# Nanobody substitutions against a Palaeoptera homeodomain-only protein-like target

Target, a homeodomain-only protein-like sequence from Palaeoptera, possibly a single domain: MSSSSGSIQSMSPPNMSPQRNVIQITAEQWDALEAQFAKVKNPHPTDLVLLAAEIGLDESDVQAWYTQRIAAWRRSQGLTPYSGRVD

Starting nanobody (VHH): QVQLQESGGGLVAAGGSLRLSCAASGNVSSDYAYGWYRQAPGKERELVASISSGGSTNYADSVKGRFTISRDNAKNTVYLAMASLKPEDTAVYYCAASLSFDDARTRRLFRAFRYWGQGTQVTVSS

The site combined an extended target strand, Asn21 to Ile25, with a helical surface that included Trp30, Asp31, Asp61, Trp65 and Gln68. The starting nanobody reached it through CDR3, pairing backbone to backbone with the strand and resting side chains against the helices. Numbering is sequential along each chain and follows no antibody scheme. All structures and binding outcomes here were computed, not measured.

## Arg107→Ile

Arg107→Ile in CDR3 made predicted binding much weaker than that of the starting design, which remained the current lead. Arg107 had formed a backbone hydrogen bond with target Asn21, and the variant had no reliable pose. Isoleucine has the same backbone groups, so that contact did not explain the loss.

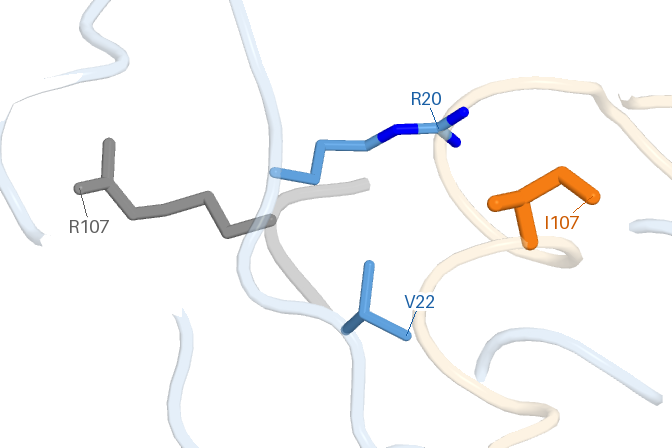
Arg107→Ile near target Arg20 and Val22, overlaid on the earlier pose, with the old side chain gray, the new one orange and target residues blue. Here and below, any dashes link polar atoms that lie close in one sampled model; only those that persist from model to model count as bonds in the text.

## Leu99→Met

With Leu99→Met in CDR3, predicted binding was essentially unchanged, and the lead stood. Both leucine and methionine lay against target Trp30. A flexible hydrophobic side chain of similar size apparently served the indole ring equally well.

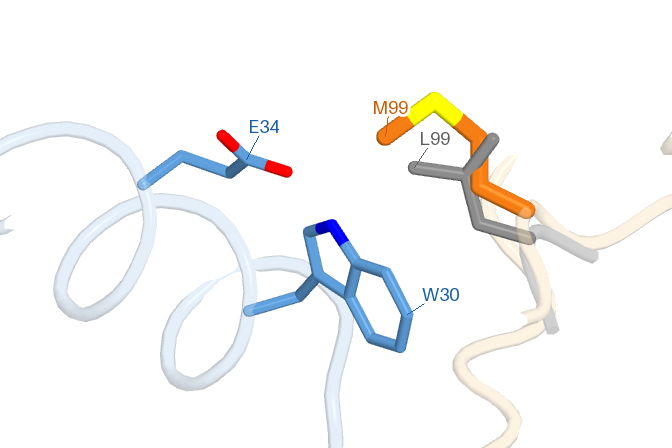
Leu99→Met beside target Trp30 and Glu34.

## Phe110→Tyr + Ala112→Ile

The CDR3 pair Phe110→Tyr + Ala112→Ile was predicted to diminish binding sharply and was discarded. Phe110 had nestled among target Ile23, Trp30, Asp61, Ala64, Trp65 and Gln68, while Ala112 touched Ile25 and Trp30. The variant could not be placed with confidence. Either the added hydroxyl or the bulkier isoleucine may have crowded this surface.

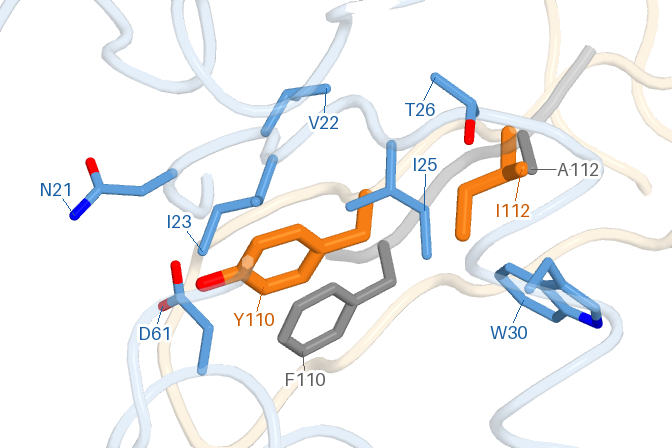
Phe110→Tyr + Ala112→Ile near target Ile23, Ile25, Trp30 and Asp61, overlaid on the earlier pose.

## Phe110→Ile + Ala112→Gly

The variant carrying Phe110→Ile + Ala112→Gly was expected to be a weaker binder and was not kept. Its pose was uncertain. Both substitutions removed nonpolar surface that had faced target Trp30, and glycine may also have loosened the loop, but their effects could not be separated.

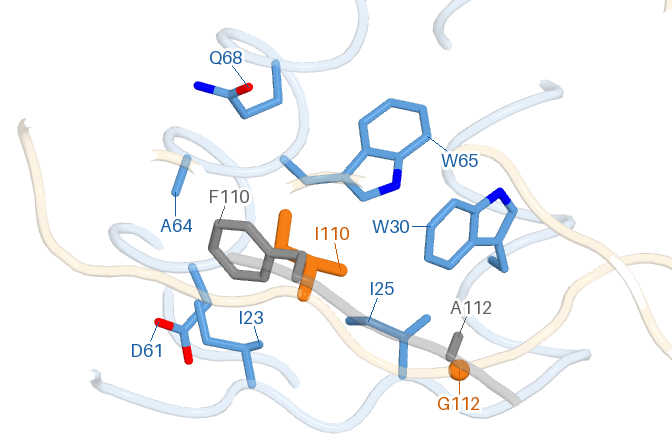
Phe110→Ile + Ala112→Gly with target Ile23, Ile25, Trp30, Trp65 and Gln68.

## Leu99→Ile + Phe110→Ser

Predicted binding was far weaker with Leu99→Ile + Phe110→Ser, so the lead was retained. Both original residues had contacted target Trp30, and no dependable pose emerged after the change. Serine would leave most of the phenyl ring's space empty, although isoleucine's different branching could also have contributed.

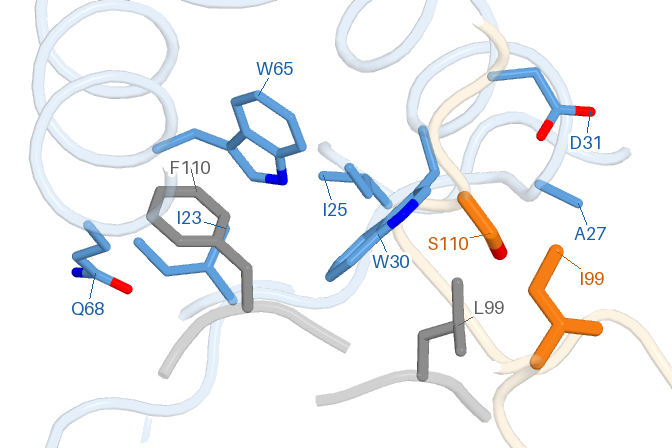
Leu99→Ile + Phe110→Ser near target Ile23, Trp30, Trp65 and Gln68, overlaid on the earlier pose.

## Phe101→Leu + Ala112→Val

Phe101→Leu + Ala112→Val, both in CDR3, left predicted binding about level and was not adopted. Leu101 kept the phenylalanine's contacts with target Trp30, Trp65, Gln68 and Arg69, and Val112 reached Ala27 as well as Ile25 and Trp30. Binder Asp102 came against target Arg20. However, binder Thr106 lost target Gln68, and binder Arg108 lost its hydrogen bond to the target's Ser60 backbone, so gains and losses may have cancelled.

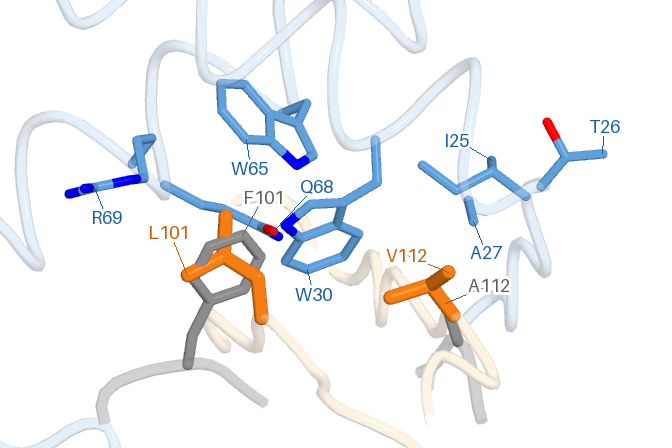
Phe101→Leu + Ala112→Val with target Ile25, Ala27, Trp30, Trp65 and Arg69.

## Leu99→Ile + Asp102→Glu

Combining Leu99→Ile + Asp102→Glu in CDR3 was predicted to diminish binding greatly, and the pair was dropped. Leu99 had touched target Trp30, and Asp102 had formed a salt bridge with target Arg75. Although both substitutions preserved side-chain chemistry, the variant lacked a trustworthy pose. Branching or reach may have mattered, but neither change was tested alone.

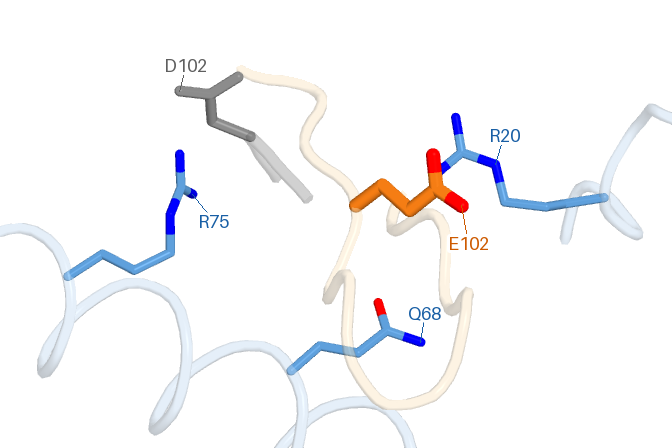
Asp102→Glu near target Arg20, Gln68 and Arg75, overlaid on the earlier pose.

## Arg107→Glu + Arg114→Lys

Arg107→Glu + Arg114→Lys gave what was expected to be a much weaker binder, and the lead did not change. In CDR3, Arg107 had bonded through its backbone to target Asn21, and Arg114 had formed a salt bridge with Asp31. The new pose was unresolved. Charge reversal at 107 or lysine's shorter reach at 114 could have been responsible.

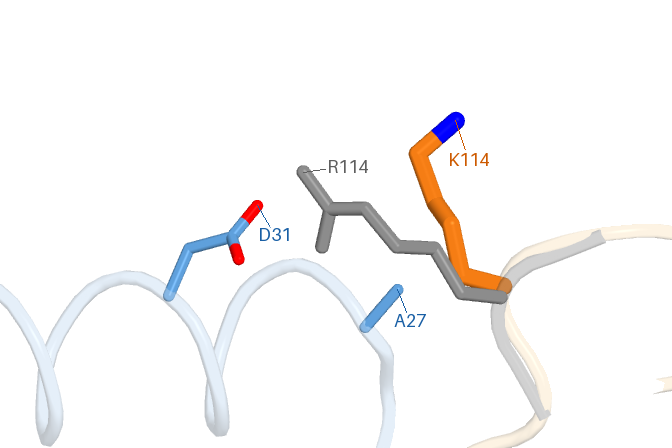
Arg114→Lys near target Ala27 and Asp31, overlaid on the earlier pose.

## Asn58→Tyr + Phe110→His

For Asn58→Tyr + Phe110→His, predicted binding was far weaker, and neither substitution was kept. Asn58, in CDR2, had no stable target contact, whereas Phe110 had been surrounded by target residues. The variant's placement was unreliable. Histidine's smaller, polar ring was the likelier cause, though the tyrosine could not be excluded.

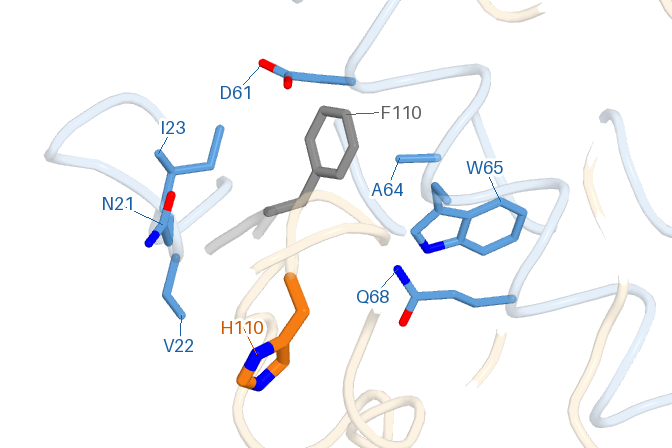
Phe110→His with target Ile23, Asp61, Ala64, Trp65 and Gln68.

## Phe110→Asn

On its own, Phe110→Asn was predicted to diminish binding and was set aside. The ring's contacts gave way to an uncertain pose. A small amide probably made a poor partner for the nonpolar faces of target Ile23, Trp30 and Trp65.

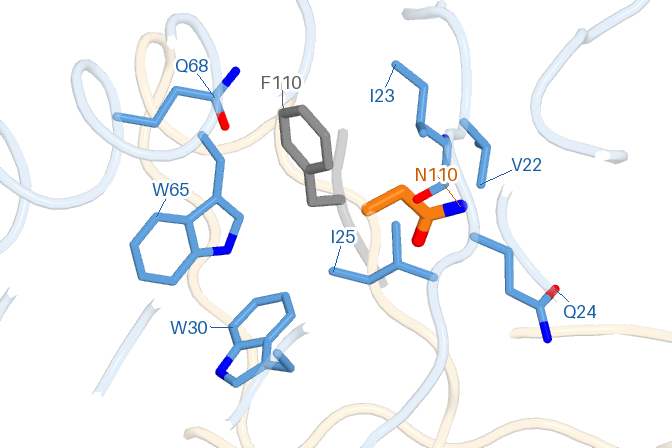
Phe110→Asn near target Ile23, Trp30, Trp65 and Gln68, overlaid on the earlier pose.

## Phe110→Val

The Phe110→Val variant was expected to be a much weaker binder than the lead, which stayed in place. Again no convincing pose formed. Valine is hydrophobic but cannot span the space from target Ile23 to Trp65, suggesting that the pocket needed the ring's size and shape as well as its nonpolar character.

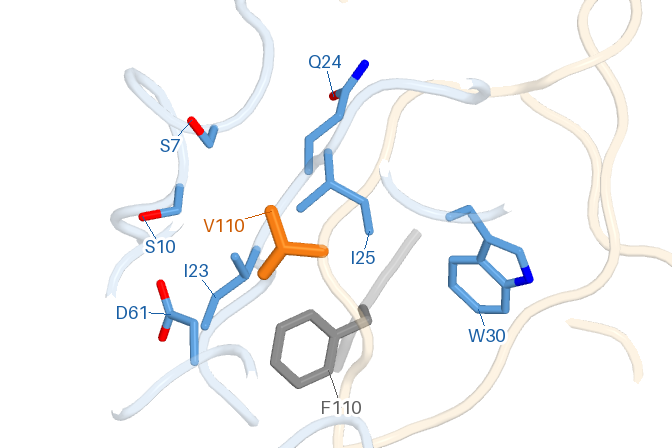
Phe110→Val near target Ile23, Ile25, Trp30 and Asp61, overlaid on the earlier pose.

## Arg114→Leu

Predicted binding was weaker after Arg114→Leu, which was not carried forward. Leucine could not replace the arginine's salt bridge to target Asp31, and the pose became doubtful. That charge pair probably helped secure the end of CDR3.

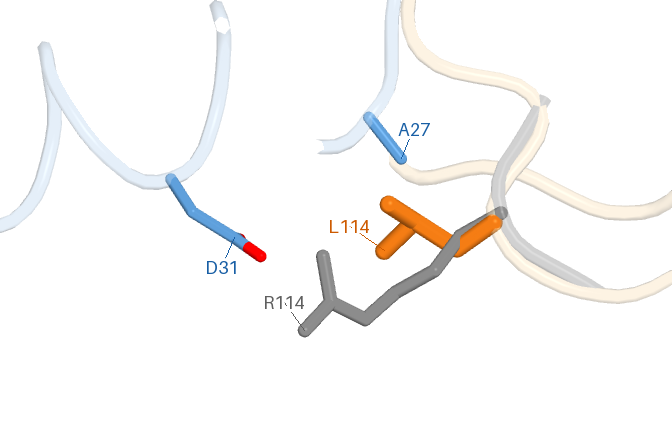
Arg114→Leu near target Ala27 and Asp31, overlaid on the earlier pose.

## Asp103→His + Ala112→Ser

The CDR3 pair Asp103→His + Ala112→Ser was predicted to boost binding and became the current lead. His103 kept the backbone hydrogen bond to target Arg20. Ser112 retained alanine's packing against Ile25 and Trp30 and added hydrogen bonds to the target backbone at Ile25, Thr26 and Ala27. Binder Phe101 also gained contact with target Ala72.

A small hydroxyl plausibly suited the backbone exposed where the target's strand turned into a helix. The histidine arrived with it, however, so serine could not be given sole credit.

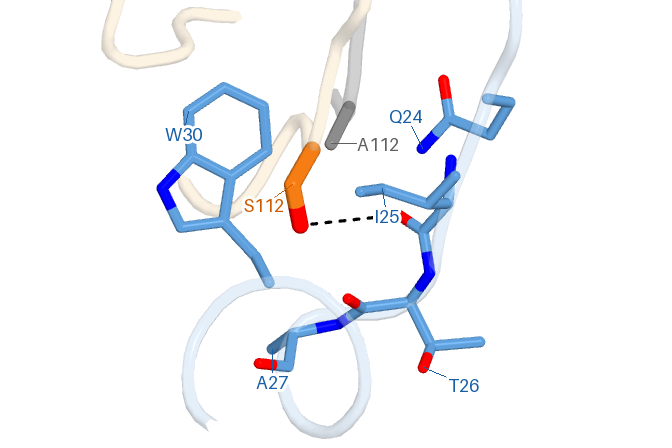
Ala112→Ser with target Ile25, Thr26, Ala27 and Trp30.

## Leu99→Val

Added to the new lead, Leu99→Val made predicted binding weaker and was not retained. Leu99 had only grazed target Trp30 in this background, and valine packed against it more fully. Yet binder Phe101 lost target Ala72, and binder Leu109 lost target Arg20. Small adjustments elsewhere in the loop may have outweighed the local gain.

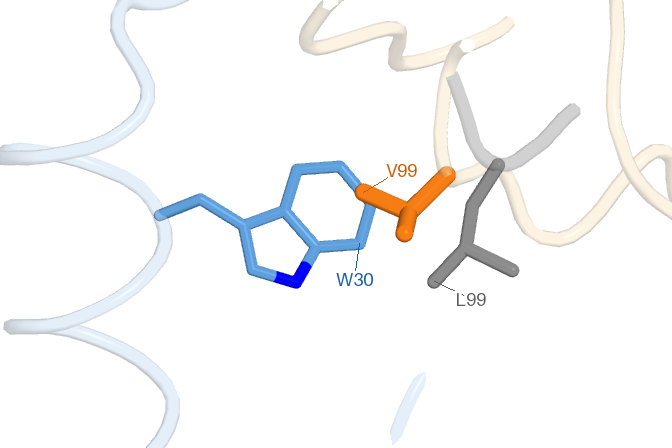
Leu99→Val beside target Trp30.

## Leu99→Val + Arg111→Leu

With Leu99→Val + Arg111→Leu, predicted binding was stronger, and both substitutions passed into the lead. Val99 again firmed up the contact with target Trp30. Leu111, in CDR3, preserved the arginine's packing against target Val22 and its backbone hydrogen bonds with Ile23 and Ile25.

Since Val99 alone had been unfavorable, the gain pointed to Leu111, either by itself or in concert with valine. Its contact partners were unchanged, but a nonpolar side chain may have suited Val22 better than a charged one.

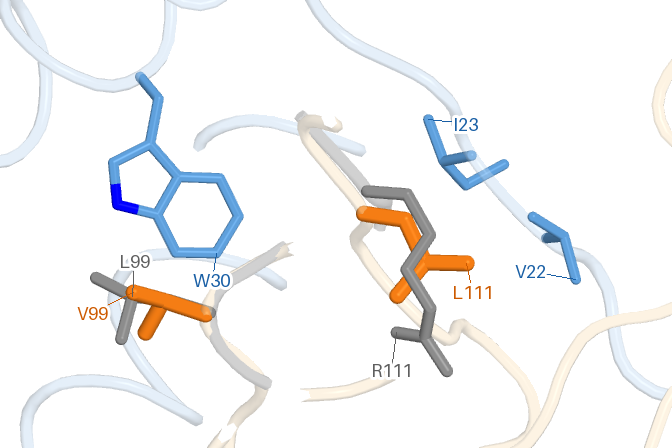
Leu99→Val + Arg111→Leu with target Val22, Ile23 and Trp30.

## Tyr59→Ile

Tyr59→Ile in CDR2 made no appreciable difference to predicted binding, and the lead kept its tyrosine. Tyr59 had brushed target Gln19, whereas isoleucine made no lasting contact. A hydrogen bond from binder Ser56 to target Arg20 also disappeared, suggesting that these peripheral contacts contributed little.

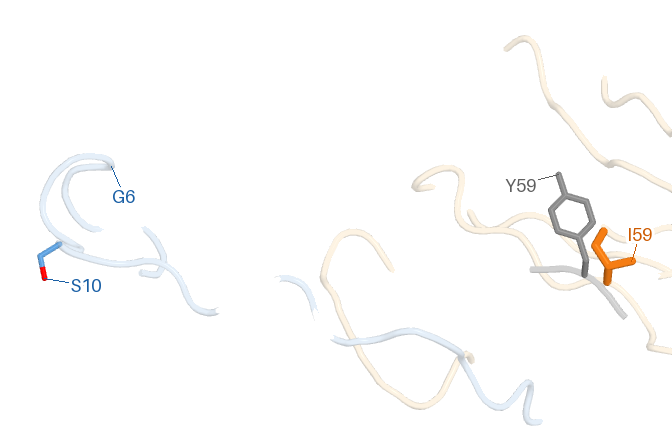
Tyr59→Ile with target Gly6 and Ser10.

## Phe101→Leu + Leu109→Tyr

Phe101→Leu + Leu109→Tyr was expected to be a weaker binder and was passed over. Leu101 still met target Trp30, Trp65, Gln68 and Arg69 but did not reach Ala72. Tyr109 kept the CDR3 backbone pairing with target Asn21 and Ile23 and added packing against Val22, while the pose shifted. Leu101 had been tolerated in an earlier pair, so tyrosine's bulk may have been the problem, but the background had also changed.

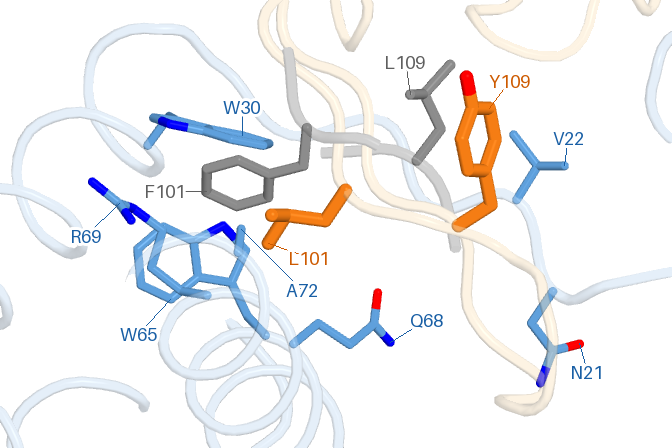
Phe101→Leu + Leu109→Tyr with target Val22, Trp30, Trp65, Arg69 and Ala72.

## Leu111→Lys + Ser112→Val

Leu111→Lys + Ser112→Val was predicted to diminish binding severely, leaving the lead as it was. No credible pose remained. Lysine restored a charge at the position facing target Val22, and valine removed the hydroxyl beside the backbone of Ile25 to Ala27. Arg111 and Val112 had coexisted in an earlier variant with a defined pose, so these features explained the size of the loss only in part.

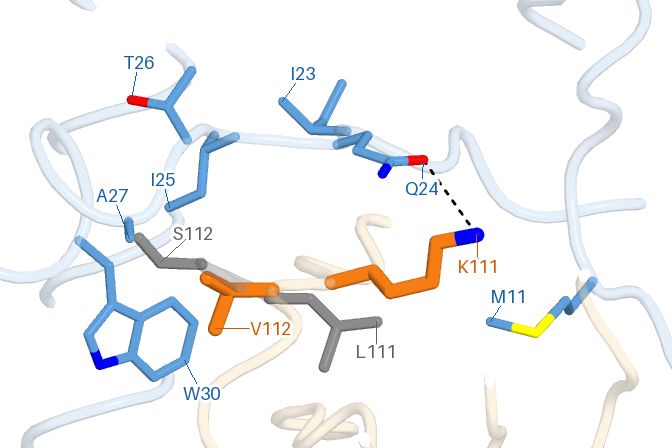
Leu111→Lys + Ser112→Val with target Ile23, Ile25, Thr26, Ala27 and Trp30.

## Phe113→Ala

Predicted binding was stronger with Phe113→Ala in CDR3, and this variant became the lead. Phe113 had touched target Gln24 in the starting design but no longer made a consistent contact. Alanine only skimmed target Ile25, but the pose shifted and framework Leu47 came against target Val22. Removing the ring may have let the nanobody's body settle closer to the strand.

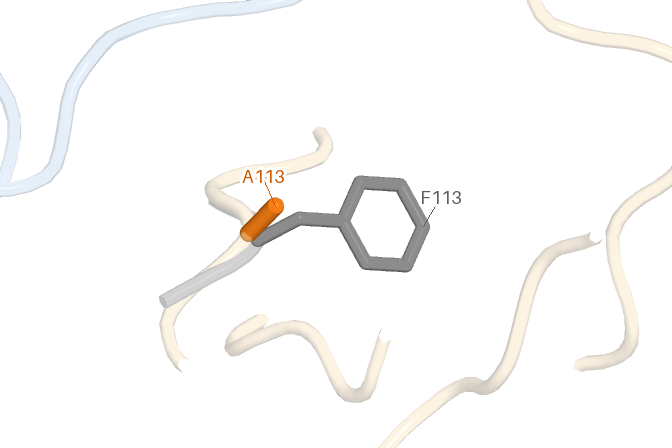
Phe113→Ala, with no target residue close enough to be drawn.

## The resulting design

The Phe113→Ala variant was the best overall and was expected to be a far stronger binder than the start. It carried Leu99→Val + Asp103→His + Arg111→Leu + Ala112→Ser + Phe113→Ala.

Final sequence: QVQLQESGGGLVAAGGSLRLSCAASGNVSSDYAYGWYRQAPGKERELVASISSGGSTNYADSVKGRFTISRDNAKNTVYLAMASLKPEDTAVYYCAASVSFDHARTRRLFLSARYWGQGTQVTVSS

Its interface was modelled with confidence and extended into the framework, where Tyr37 hydrogen-bonded to target Gln24 and Leu47 met Val22. His103 was no longer among the interface residues.

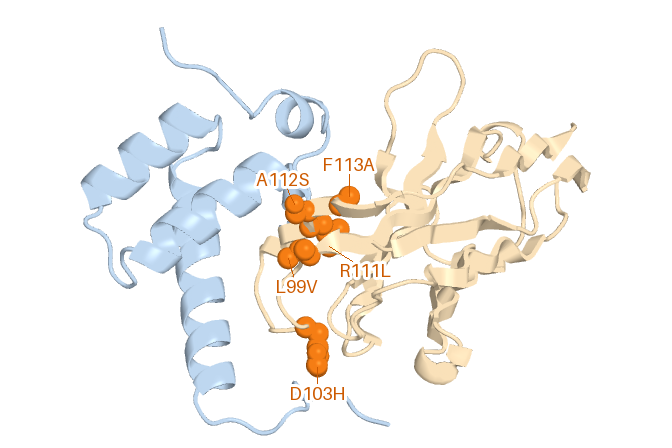
The whole final complex, with the target pale blue, the binder pale orange and side chains that differ from the start shown as orange spheres.

## What the target wants from a binder

The predictions favored a CDR3 that paired with the target's Asn21 to Ile25 strand through the backbones of binder residues 107, 109 and 111, while placing Phe110 among target Ile23, Trp30 and Trp65. Every variant that replaced this phenylalanine had weaker predicted binding. Binder Phe101 covered the neighboring Trp30, Trp65, Gln68 and Arg69 surface, where leucine was tolerated in one pairing. Position 99 accepted leucine or methionine against Trp30, with valine's value depending on context.

Along the strand, the models favored leucine at 109 and 111 beside target Val22, serine at 112 near the backbone of Ile25 to Ala27, and a small residue at 113, although support for the leucines and serine came from paired substitutions. They also favored keeping Arg114 opposite target Asp31, and Arg107 for reasons its contacts did not reveal. Binder Arg108 engaged target Ser60 and Asp61, but was never varied.

The changes most clearly disfavored were shrinking or polarizing the side chain at 110, losing the charge at 114 and replacing Arg107. Isoleucine at 99, tyrosine at 109 and lysine at 111 also merited caution, having appeared only in pairs with weaker predicted binding.